# Mutations in an antibody Fv against a VOC domain-containing protein

The target was a VOC domain-containing protein from Alphaproteobacteria.

Target sequence: MANYTAAARSNYFRVKNPKAFRRWCNRLNLDIIQPDEDGPESFFAITPSDDDTGCWPSFHPESDEEIDIHQELAPHLDPRDVAILMQSGHEKLRFITGFATAVHADGRTVSISLRDIYDRAREEFGQDLSITEAIY

Starting Fv, numbered sequentially along each chain: VH: QVQLQQSGPELVRPGVSVKISCKGSGYKFKYGFLHWVKQSHAESLEWIGVIPARKGEPNYNQKFKDKATMTVDISSSTAYLELARLTSEDSAIYYCARESAYHPFMAYWGQGTLVTVSS VL: DIVMTQTPKFLLVSAGDKVTITCKASQSVDDSLTWYQQKPGQSPKLLIYYASSRAAGVPDRFTGSGYGTDFTFTISTVQAEDLAVYFCQQHYSETETFGGGTKVEIK

Here is the predicted structure of the unmutated complex.
């Protein structure tokens, strides 16, 4: 949609092979963010490039094949760390989106979205209540 | 199918520069990674560097930083290698090679461009 | 830079022989090691990637193994068409480096 605006970024984590990780980021049009602080090990965060949609990629830029960025990222992760990938977006007040996924080095993931609130409200307050969606 | 077509042989005198081209087809050139490799003789391959076409920011082997300049022109799907201040030690076959879409190995190679530097 | 020491430099063998070529890296490159074949007058051709995976269309007689610093490439039953120079290459570090090559000739 022409007016949809999104932003995404990860937390900081370590990787097994920095060169392989940087190359993977470049292939997926991801920018790397590194902390300014000195330390014995390099930490990395990622974000979609600013010349793109602001969303985590769902397709490989060159081949157009569908990808799962979490499964692509997992092999790069140092087993000591968990990567957290967050994304939010909106189109004015028509709708608001928010997602986050935690990625373990062995490929396991845990995800939440803003839409989870509807089920949680029904569980806490009762199934028979009227809950309209937060959209136009 | 992926194809890399290099420019023809060059016979040049010492001290001049030469610019070699590598035209890619059969893939999305903008997202490709192109390597340049020097072959001085049958048992000598040297990695010059790699350039991602999208950002055009090359990574050079330090040995070649003052000799070689890698550039790309996305609109013509062509990569270039410029060799400066040629000497007889620059006489070689120069290859361009395209990296795999998923992995950092050179999956497709051009036919090579022979550069001969003679006095 | 990571130095790749490839041995032997030359092999003269008979058809049907087993060929073994080794590469030793000056420091660990994990499995980031590739083997190329270059037949006379041709461009290099990818044979083995990530130390042991055969590229598409590469015959089963070509195998690779190793991890870290010591890598082995084998042609189990060499054929006349395997006359070529073979190169290893590491892509672990920012500057990629090749081994010195092994010329295989068939009697």
């Amino acid at each position: 949609m022409a007016n949809y605006t999104a932003a995404a970024r990860s937390n900081y984590f370590r990787v097994k092979n920095p060169k392989a990780f940087r190359r993977w980021c470049n292939r997926l049009n991801l920018d790397i963010i590194q902390p300014d602080e000195d330390g014995p090990e390099s930490f990395f965060a990622i974000t979609p490039s600013d010349d793109d949609t602001g969303c985590w990629p769902s397709f490989h830029p060159e081949s157009d094949e569908e990808i799962d960025i979490h499964q692509e990222l997992a092999p790069h992760l140092d087993p000591r760390d968990v990567a957290i990938l967050m994304q939010s977006g909106h189109e004015k007040l028509r709708f608001i989106t928010g997602f986050a996924t935690a990625v373990h080095a062995d490929g396991r993931t845990v995800s939440i979205s803003l839409r989870d609130i509807y089920d949680r409200a029904r569980e806490e307050f009762g199934q028979d209540l009227s809950i309209t969606e937060a959209i136009y | 199918q992926v194809q890399l077509q290099q420019s023809g042989p060059e016979l040049v005198r010492p001290g001049v520069s030469v610019k070699i081209s590598c035209k890619g087809s059969g893939y999305k050139f903008k997202y490709g990674f192109l390597h340049w490799v020097k072959q001085s003789h049958a048992e000598s391959l040297e990695w010059i560097g790699v350039i991602p076409a999208r950002k055009g920011e090359p990574n050079y082997n330090q040995k070649f930083k003052d000799k070689a300049t890698m550039t790309v022109d996305i609109s013509s799907s062509t990569a270039y290698l410029e060799l400066a201040r040629l000497t007889s030690e620059d006489s070689a076959i120069y290859y361009c090679a395209r990296e795999s879409a998923y992995h950092p190995f050179m999956a497709y190679w051009g036919q090579g461009t022979l550069v001969t530097v003679s006095s | 830079d990571i130095v790749m020491t490839q041995t032997p430099k030359f092999l003269l063998v008979s058809a049907g022989d087993k060929v073994t070529i080794t590469c030793k890296a000056s420091q660990s490159v994990d499995d980031s090691l590739t083997w190329y074949q270059q037949k006379p007058g041709q461009s290099p051709k990818l044979l083995i990637y990530y130390a042991s995976s055969r590229a598409a269309g590469v015959p089963d007689r070509f195998t690779g193994s190793g991890y870290g610093t010591d890598f082995t490439f084998t042609i189990s039953t060499v054929q006349a068409e395997d006359l070529a120079v073979y190169f290893c290459q590491q892509h672990y570090s920012e500057t990629e480096t090749f081994g010195g090559g092994t010329k295989v000739e068939i009697k």

All structures and binding effects were predicted computationally, and none was measured.

## Round 1: heavy-chain phenylalanine 33 to asparagine and proline 104 to aspartate

Phe33 lay against target Arg23 and Asn26, while Pro104 grazed target Arg23 and Arg27. The variant's predicted interaction gained greatly in strength over the starting design.

Asp104 formed a salt bridge with target Lys19 and contacted Arg23, whereas Asn33 touched the target only lightly. Heavy-chain Lys30, Tyr31 and Pro52 also gained contacts. An acid probably suited this basic helix, although neither mutation was tested alone. The variant became the parent.

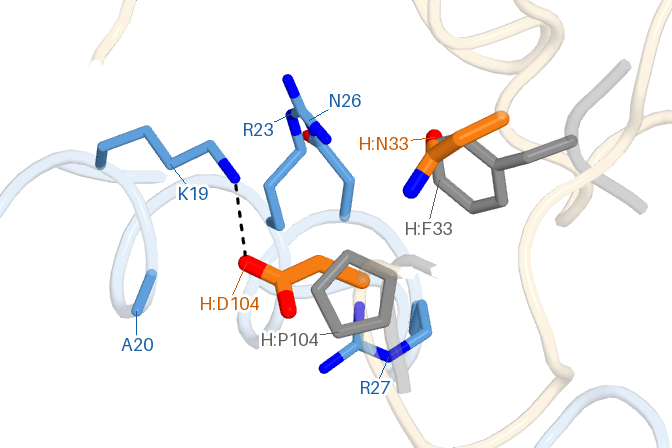
Heavy-chain Phe33 to Asn and Pro104 to Asp near target Lys19, Arg23 and Asn26, with old side chains gray, new ones orange and target residues blue. Dashes in these pictures mark polar contacts in a single prediction; a bond that most other predictions lack is treated as absent in the text.

## Round 2: heavy-chain arginine 98 to tyrosine, glutamate 99 to aspartate and aspartate 104 to asparagine

Salt bridges joined Arg98 to target Glu62, Glu99 to target Arg23 and Arg27, and Asp104 to target Lys19. Modeling suggested that the mutations greatly loosened binding relative to the parent, which was kept.

The variant could not be placed reliably. Removing two charges and shortening a third side chain plausibly disrupted these bridges.

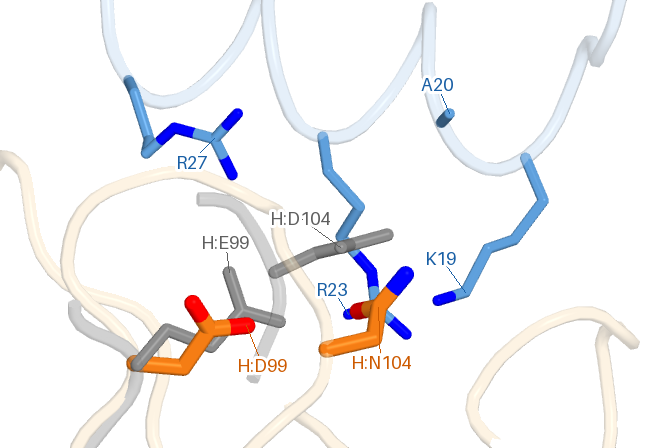
Heavy-chain Asp104 to Asn and Glu99 to Asp, superimposed on the parent's pose, near target Lys19, Arg23 and Arg27.

## Round 3: heavy-chain proline 52 to threonine, alanine 101 to valine and aspartate 104 to proline

Pro52 contacted target Asn26, the Ala101 backbone hydrogen-bonded to target His60, and Asp104 paired with target Lys19. The combination was predicted to be strongly affinity-reducing and was discarded.

No dependable complex emerged. Loss of the acid facing target Lys19, shared with round 2, was one possible cause.

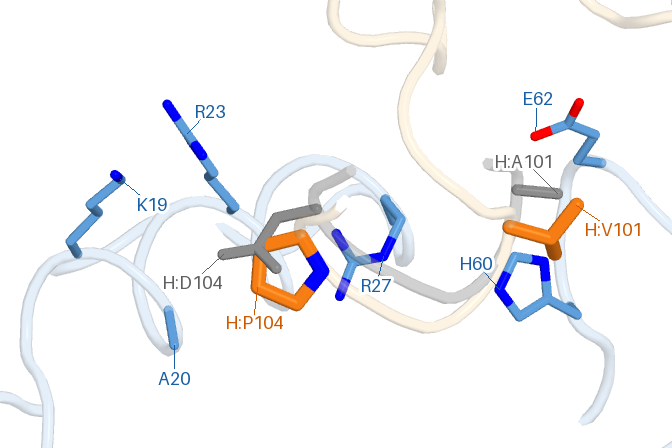
Heavy-chain Ala101 to Val and Asp104 to Pro with target Lys19, Arg23 and His60.

## Round 4: heavy-chain histidine 35 to glutamate and alanine 101 to proline

His35 scarcely reached target Arg23, and Ala101 made a backbone hydrogen bond to target His60. The computed interaction gained strength over the parent, and both mutations were carried forward.

Glu35 formed a salt bridge with target Arg23. Pro101 kept the backbone bond and added packing against target Glu62. Better charge pairing, a stiffer loop or both may have contributed.

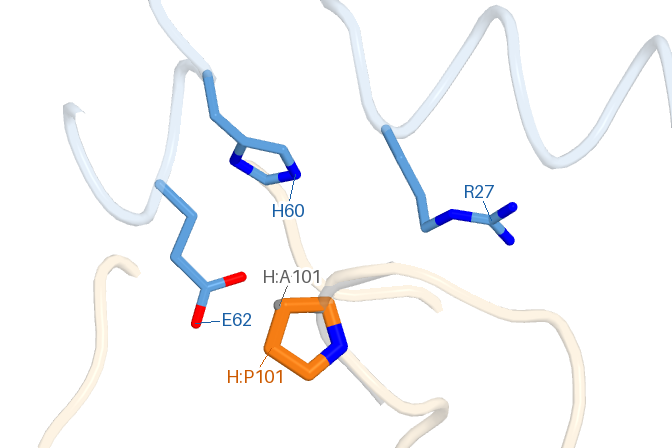
Heavy-chain Ala101 to Pro beside target Arg27, His60 and Glu62.

## Round 5: heavy-chain arginine 98 to lysine and histidine 103 to serine

Arg98 paired with target Glu62, and His103 brushed target Arg27. The modeled complex suggested essentially unchanged binding, and the parent was retained.

Lys98 preserved the salt bridge, so either cation apparently served here. Ser103 made little contact, and heavy-chain Tyr102 lost its backbone bond to target Arg27.

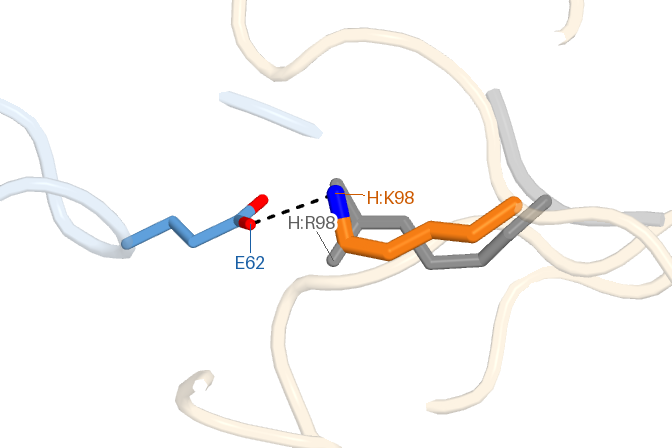
Heavy-chain Arg98 to Lys beside target Glu62.

## Round 6: heavy-chain asparagine 33 to phenylalanine and histidine 103 to serine; light-chain tyrosine 92 to tryptophan

In this parent, Asn33 hydrogen-bonded to target Asn26, His103 grazed target Arg27, and the Tyr92 backbone bonded to target Asn17. The variant was affinity-reducing in the prediction and was dropped.

Trp92 added packing against target Asn17, but Phe33 offered packing without a hydrogen bond, and heavy-chain Pro52, Glu99 and Tyr102 each lost a contact. The phenyl ring may have displaced its neighbors.

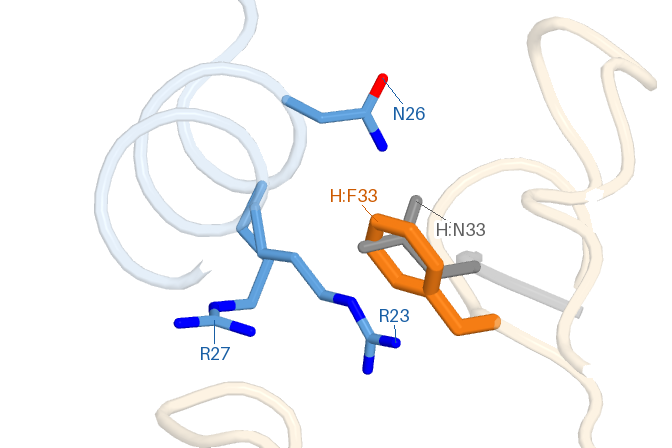
Heavy-chain Asn33 to Phe near target Arg23, Asn26 and Arg27.

## Round 7: heavy-chain tyrosine 31 to asparagine and arginine 54 to lysine

Tyr31 rested against target Asn29, Pro61 and Glu62. Arg54 hydrogen-bonded to target Asn26, Asn29 and the Leu30 backbone, and paired with Asp31. The predicted interaction lost strength against the parent, which was kept.

Asn31 made only glancing contacts. Lys54 held target Asn29 and Asp31 and reached Ser49, but released Asn26 and Leu30. Lost aromatic packing and a smaller hydrogen-bond network were both likely costs.

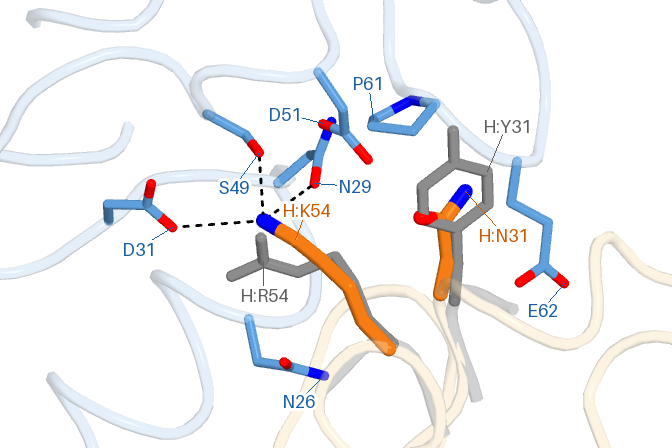
Heavy-chain Arg54 to Lys and Tyr31 to Asn among target Asn26, Asn29, Asp31 and Pro61.

## Round 8: heavy-chain glycine 32 to tyrosine and glutamate 99 to tyrosine

Gly32 hardly touched target Asn26, while Glu99 bridged target Arg23 and Arg27. Modeling indicated far looser binding than the parent's, and neither mutation was kept.

The variant's placement was uncertain. Two large rings may have crowded the site while removing an acid that served both arginines.

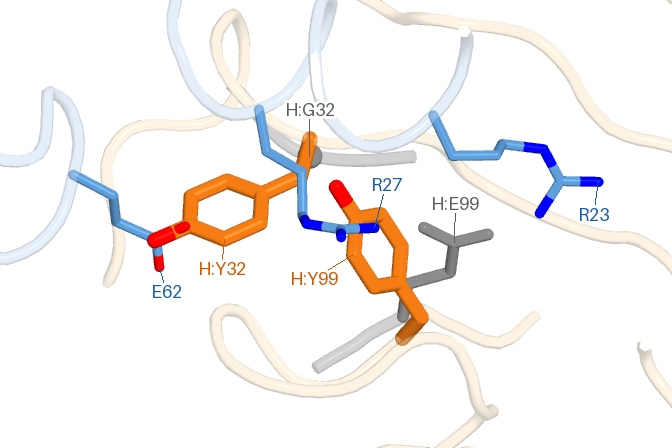
Heavy-chain Glu99 to Tyr and Gly32 to Tyr, superimposed on the parent's pose, near target Arg23, Arg27 and Glu62.

## Round 9: heavy-chain serine 100 to glycine and histidine 103 to serine; light-chain serine 93 to isoleucine

Ser100 and His103 skimmed target Arg27, and Ser93 skimmed target Lys19. The combination was predicted to be affinity-enhancing and became the parent.

Gly100 made little contact and Ile93 none that persisted. Backbone bonds formed from Ser103 to target Arg27, replacing that of heavy-chain Tyr102, and from heavy-chain Asp104 to target Lys19. Light-chain Glu94 switched from target Arg22 to Arg23. Because Ser103 had not made its bond in rounds 5 or 6, glycine may have let the loop resettle.

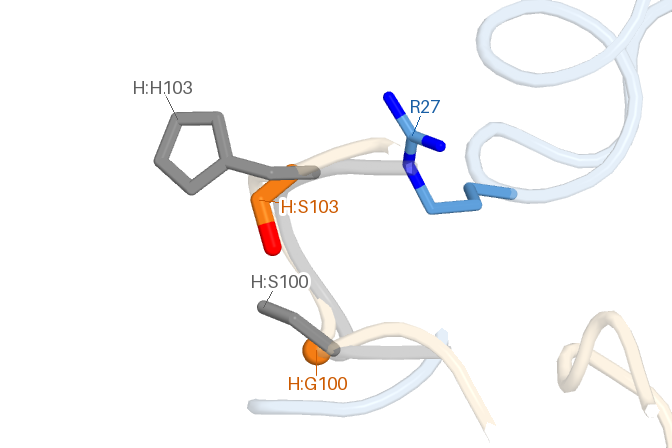
Heavy-chain His103 to Ser and Ser100 to Gly beside target Arg27.

## Round 10: heavy-chain lysine 55 to arginine and arginine 98 to serine; light-chain tyrosine 92 to phenylalanine

Lys55 paired with target Asp31 and Arg98 with target Glu62, while the Tyr92 backbone bonded to target Asn17. The computed interaction was weaker than the parent's, and the variant was set aside.

Arg55 and Phe92 preserved their contacts, but Ser98 made no lasting one. The missing salt bridge was the likeliest cause, although other contacts also shifted.

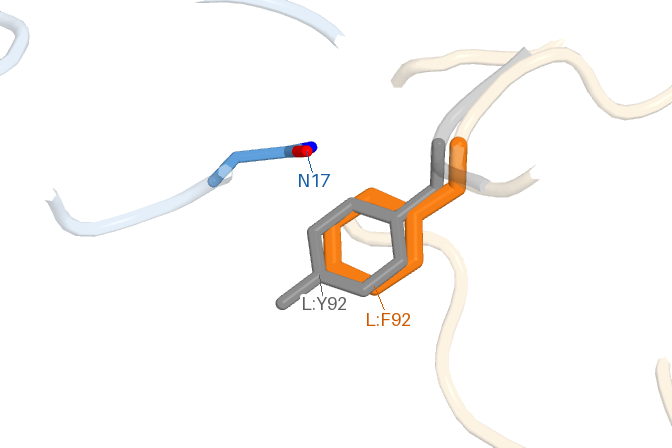
Light-chain Tyr92 to Phe beside target Asn17.

## Round 11: heavy-chain arginine 98 to lysine; light-chain histidine 91 to phenylalanine

Arg98 paired with target Glu62, and the His91 backbone bonded to target Lys19. The modeled complex suggested looser binding, so the parent stood.

Both contacts survived, but heavy-chain Asp104 lost its backbone bond to target Lys19. Since Lys98 had appeared tolerable in round 5, Phe91 was the more probable cause, perhaps fitting poorly in this polar region.

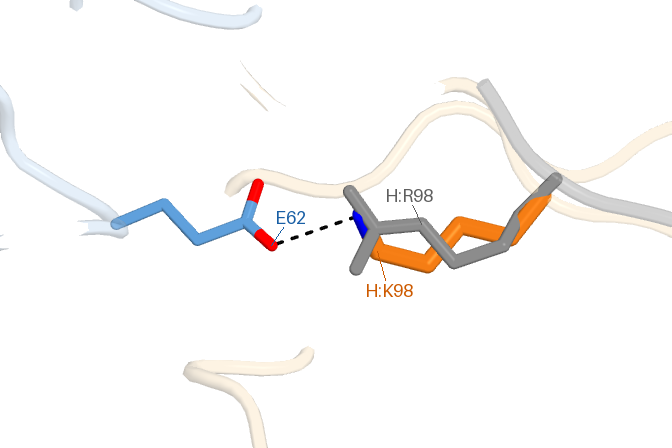
Heavy-chain Arg98 to Lys facing target Glu62.

## Round 12: heavy-chain proline 101 to glutamate, tyrosine 102 to tryptophan and aspartate 104 to serine

The Pro101 backbone bonded to target Arg27 and His60, Tyr102 hydrogen-bonded to target Ser63 and Glu65, and Asp104 held target Lys19. The mutations were predicted to reduce affinity and were not adopted.

Glu101 sat near the like-charged target Glu62, Trp102 packed without hydrogen bonds, and Ser104 bonded to target Arg27 instead of Lys19. Repulsion and lost polar contacts probably acted together.

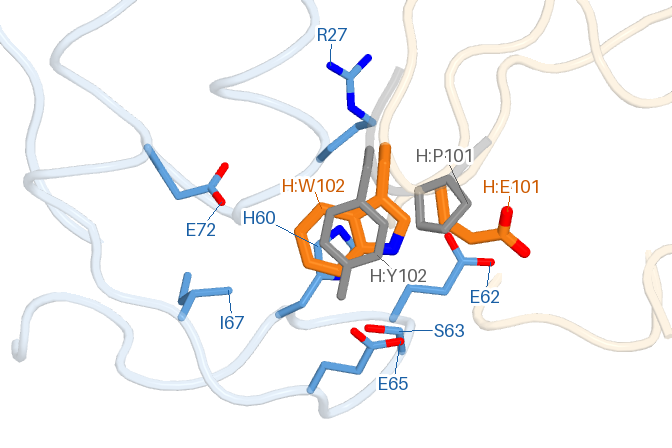
Heavy-chain Tyr102 to Trp and Pro101 to Glu near target His60, Glu62, Ser63 and Glu65.

## Round 13: heavy-chain asparagine 33 to phenylalanine, proline 101 to valine and serine 103 to histidine

Asn33 hydrogen-bonded to target Asn26, while the Pro101 and Ser103 backbones both engaged target Arg27. The modeled interaction lost strength against the parent, which remained in place.

All three bonds disappeared, as did the bridge from heavy-chain Glu35 to target Arg23. Packing by Phe33 and Val101 apparently did not compensate.

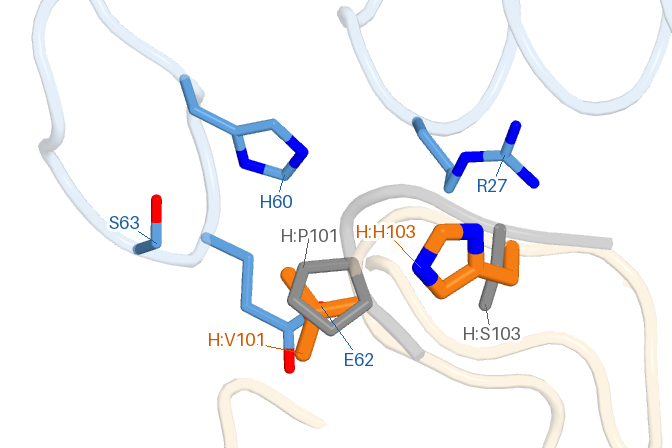
Heavy-chain Pro101 to Val and Ser103 to His near target Arg27, His60 and Glu62.

## Round 14: heavy-chain asparagine 33 to phenylalanine and proline 52 to isoleucine

Both residues met target Asn26, Asn33 through a hydrogen bond and Pro52 through packing. The model suggested that the mutations loosened binding, and the parent was kept.

Phe33 lacked the hydrogen bond, Ile52 scarcely reached target Asn26, and heavy-chain Lys55 lost its bridge to target Asp31. Larger hydrophobic groups seemed ill suited to this polar spot.

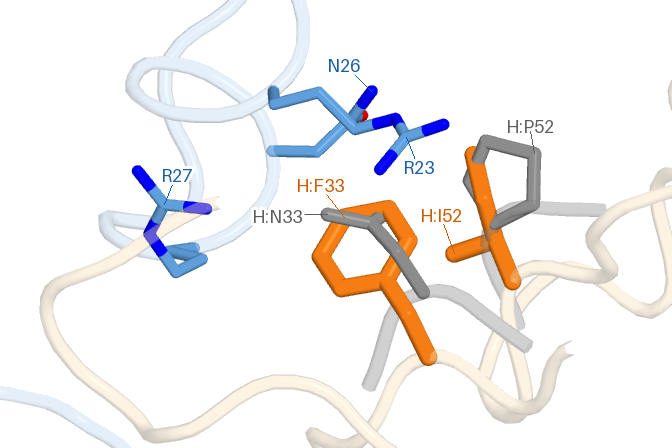
Heavy-chain Asn33 to Phe and Pro52 to Ile near target Arg23, Asn26 and Arg27.

## Round 15: heavy-chain lysine 28 to serine, valine 50 to isoleucine and tyrosine 102 to phenylalanine

Lys28 engaged target Pro61, Glu62 and Asp64, Val50 contacted target Arg23, and Tyr102 hydrogen-bonded to target Ser63 and Glu65. The variant was computed to be strongly affinity-reducing and was discarded.

Ile50 and Phe102 still packed against the target, but Ser28 disengaged and Phe102 made no hydrogen bonds. Losing both the lysine charge and the tyrosine hydroxyl probably weakened the hold on this acidic target loop.

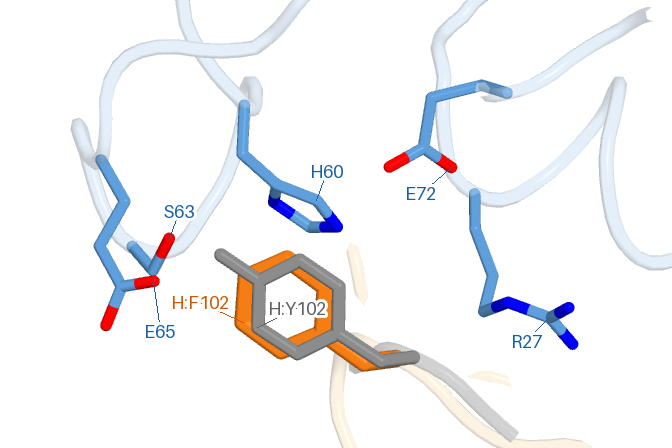
Heavy-chain Tyr102 to Phe beside target His60, Ser63 and Glu65.

## Round 16: heavy-chain asparagine 33 to phenylalanine; light-chain isoleucine 93 to serine

Asn33 contacted target Arg23 and Asn26, whereas Ile93 had no stable partner. The predicted interaction weakened relative to the parent, and neither reversion was kept.

Ser93 gained a backbone bond to target Lys19, but Phe33 again lacked the bond to target Asn26, and heavy-chain Pro52, Glu99 and Asp104 each lost a contact. The recurring pattern implicated Phe33 without isolating it.

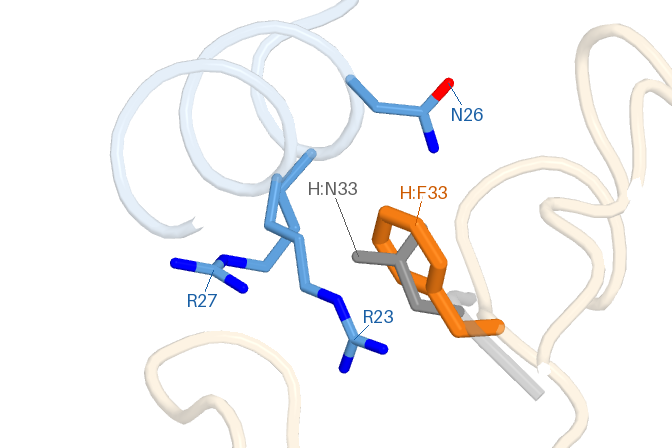
Heavy-chain Asn33 to Phe facing target Arg23, Asn26 and Arg27.

## Round 17: heavy-chain asparagine 33 to phenylalanine, arginine 54 to lysine and glycine 100 to serine

Asn33 bonded to target Asn26, Arg54 engaged target Asn26, Asn29, Leu30 and Asp31, and Gly100 grazed target Arg27. The modeled complex suggested much looser binding, and the parent was retained.

Phe33 only packed, Ser100 remained marginal, and Lys54 kept just a bond to target Asn29. Heavy-chain Lys30 and Lys55 lost their salt bridges, suggesting that the surrounding polar network had come apart.

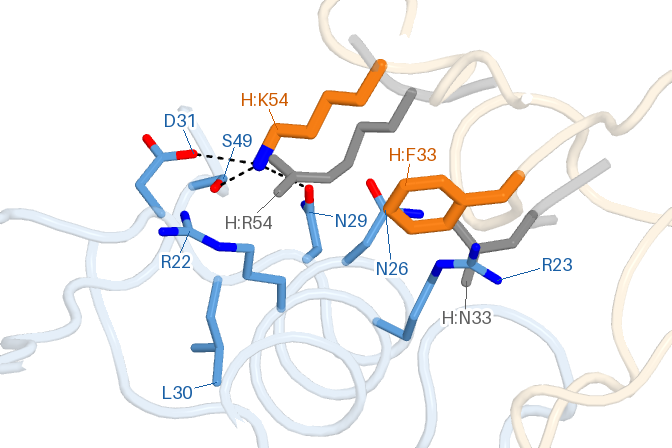
Heavy-chain Arg54 to Lys and Asn33 to Phe near target Arg23, Asn26, Asn29 and Asp31.

## The final design and the target's preferences

The best design came from round 9 and included the mutations of rounds 1 and 4. It was predicted to bind far better than the starting Fv, with a confidently modeled interface.

Final sequence: VH: QVQLQQSGPELVRPGVSVKISCKGSGYKFKYGNLEWVKQSHAESLEWIGVIPARKGEPNYNQKFKDKATMTVDISSSTAYLELARLTSEDSAIYYCAREGPYSDFMAYWGQGTLVTVSS VL: DIVMTQTPKFLLVSAGDKVTITCKASQSVDDSLTWYQQKPGQSPKLLIYYASSRAAGVPDRFTGSGYGTDFTFTISTVQAEDLAVYFCQQHYIETETFGGGTKVEIK

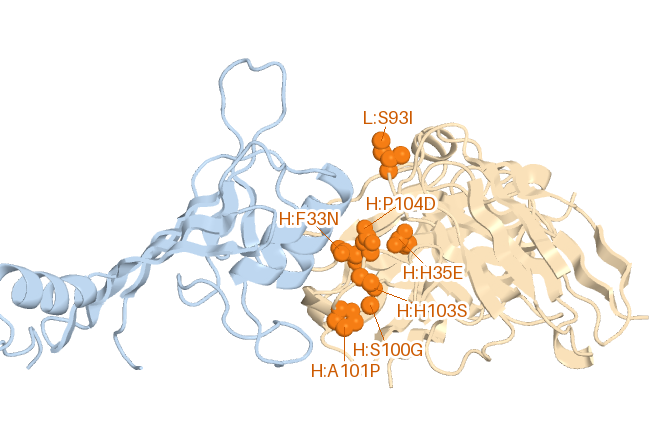
The final complex, with the target pale blue, the binder pale orange and side chains that differ from the start shown as orange spheres.

The predictions favored acids opposite the target helix bearing Lys19, Arg23 and Arg27, namely heavy-chain Glu35, Glu99 and Asp104 and light-chain Glu94 and Glu96. A heavy-chain loop containing Gly100, Pro101 and Ser103 presented backbone groups to target Arg27.

The target's acidic loops were best matched by heavy-chain cations: Lys28 for Asp64, Arg98 for Glu62, Lys30 for Asp51, and Arg54 and Lys55 for Asp31. Around target Asn26 and Asn29, the models preferred hydrogen bonds from heavy-chain Asn33 and Arg54, supported by packing from Pro52 and Tyr31. Heavy-chain Tyr102 supplied both a ring and a hydroxyl to the target loop from His60 to Glu65.

Because mutations were always combined, individual contributions remained inferences. Overall, the predictions argued against removing paired charges, placing an acid beside target Glu62, or trading hydrogen bonds for hydrophobic bulk, most consistently with phenylalanine at heavy-chain position 33.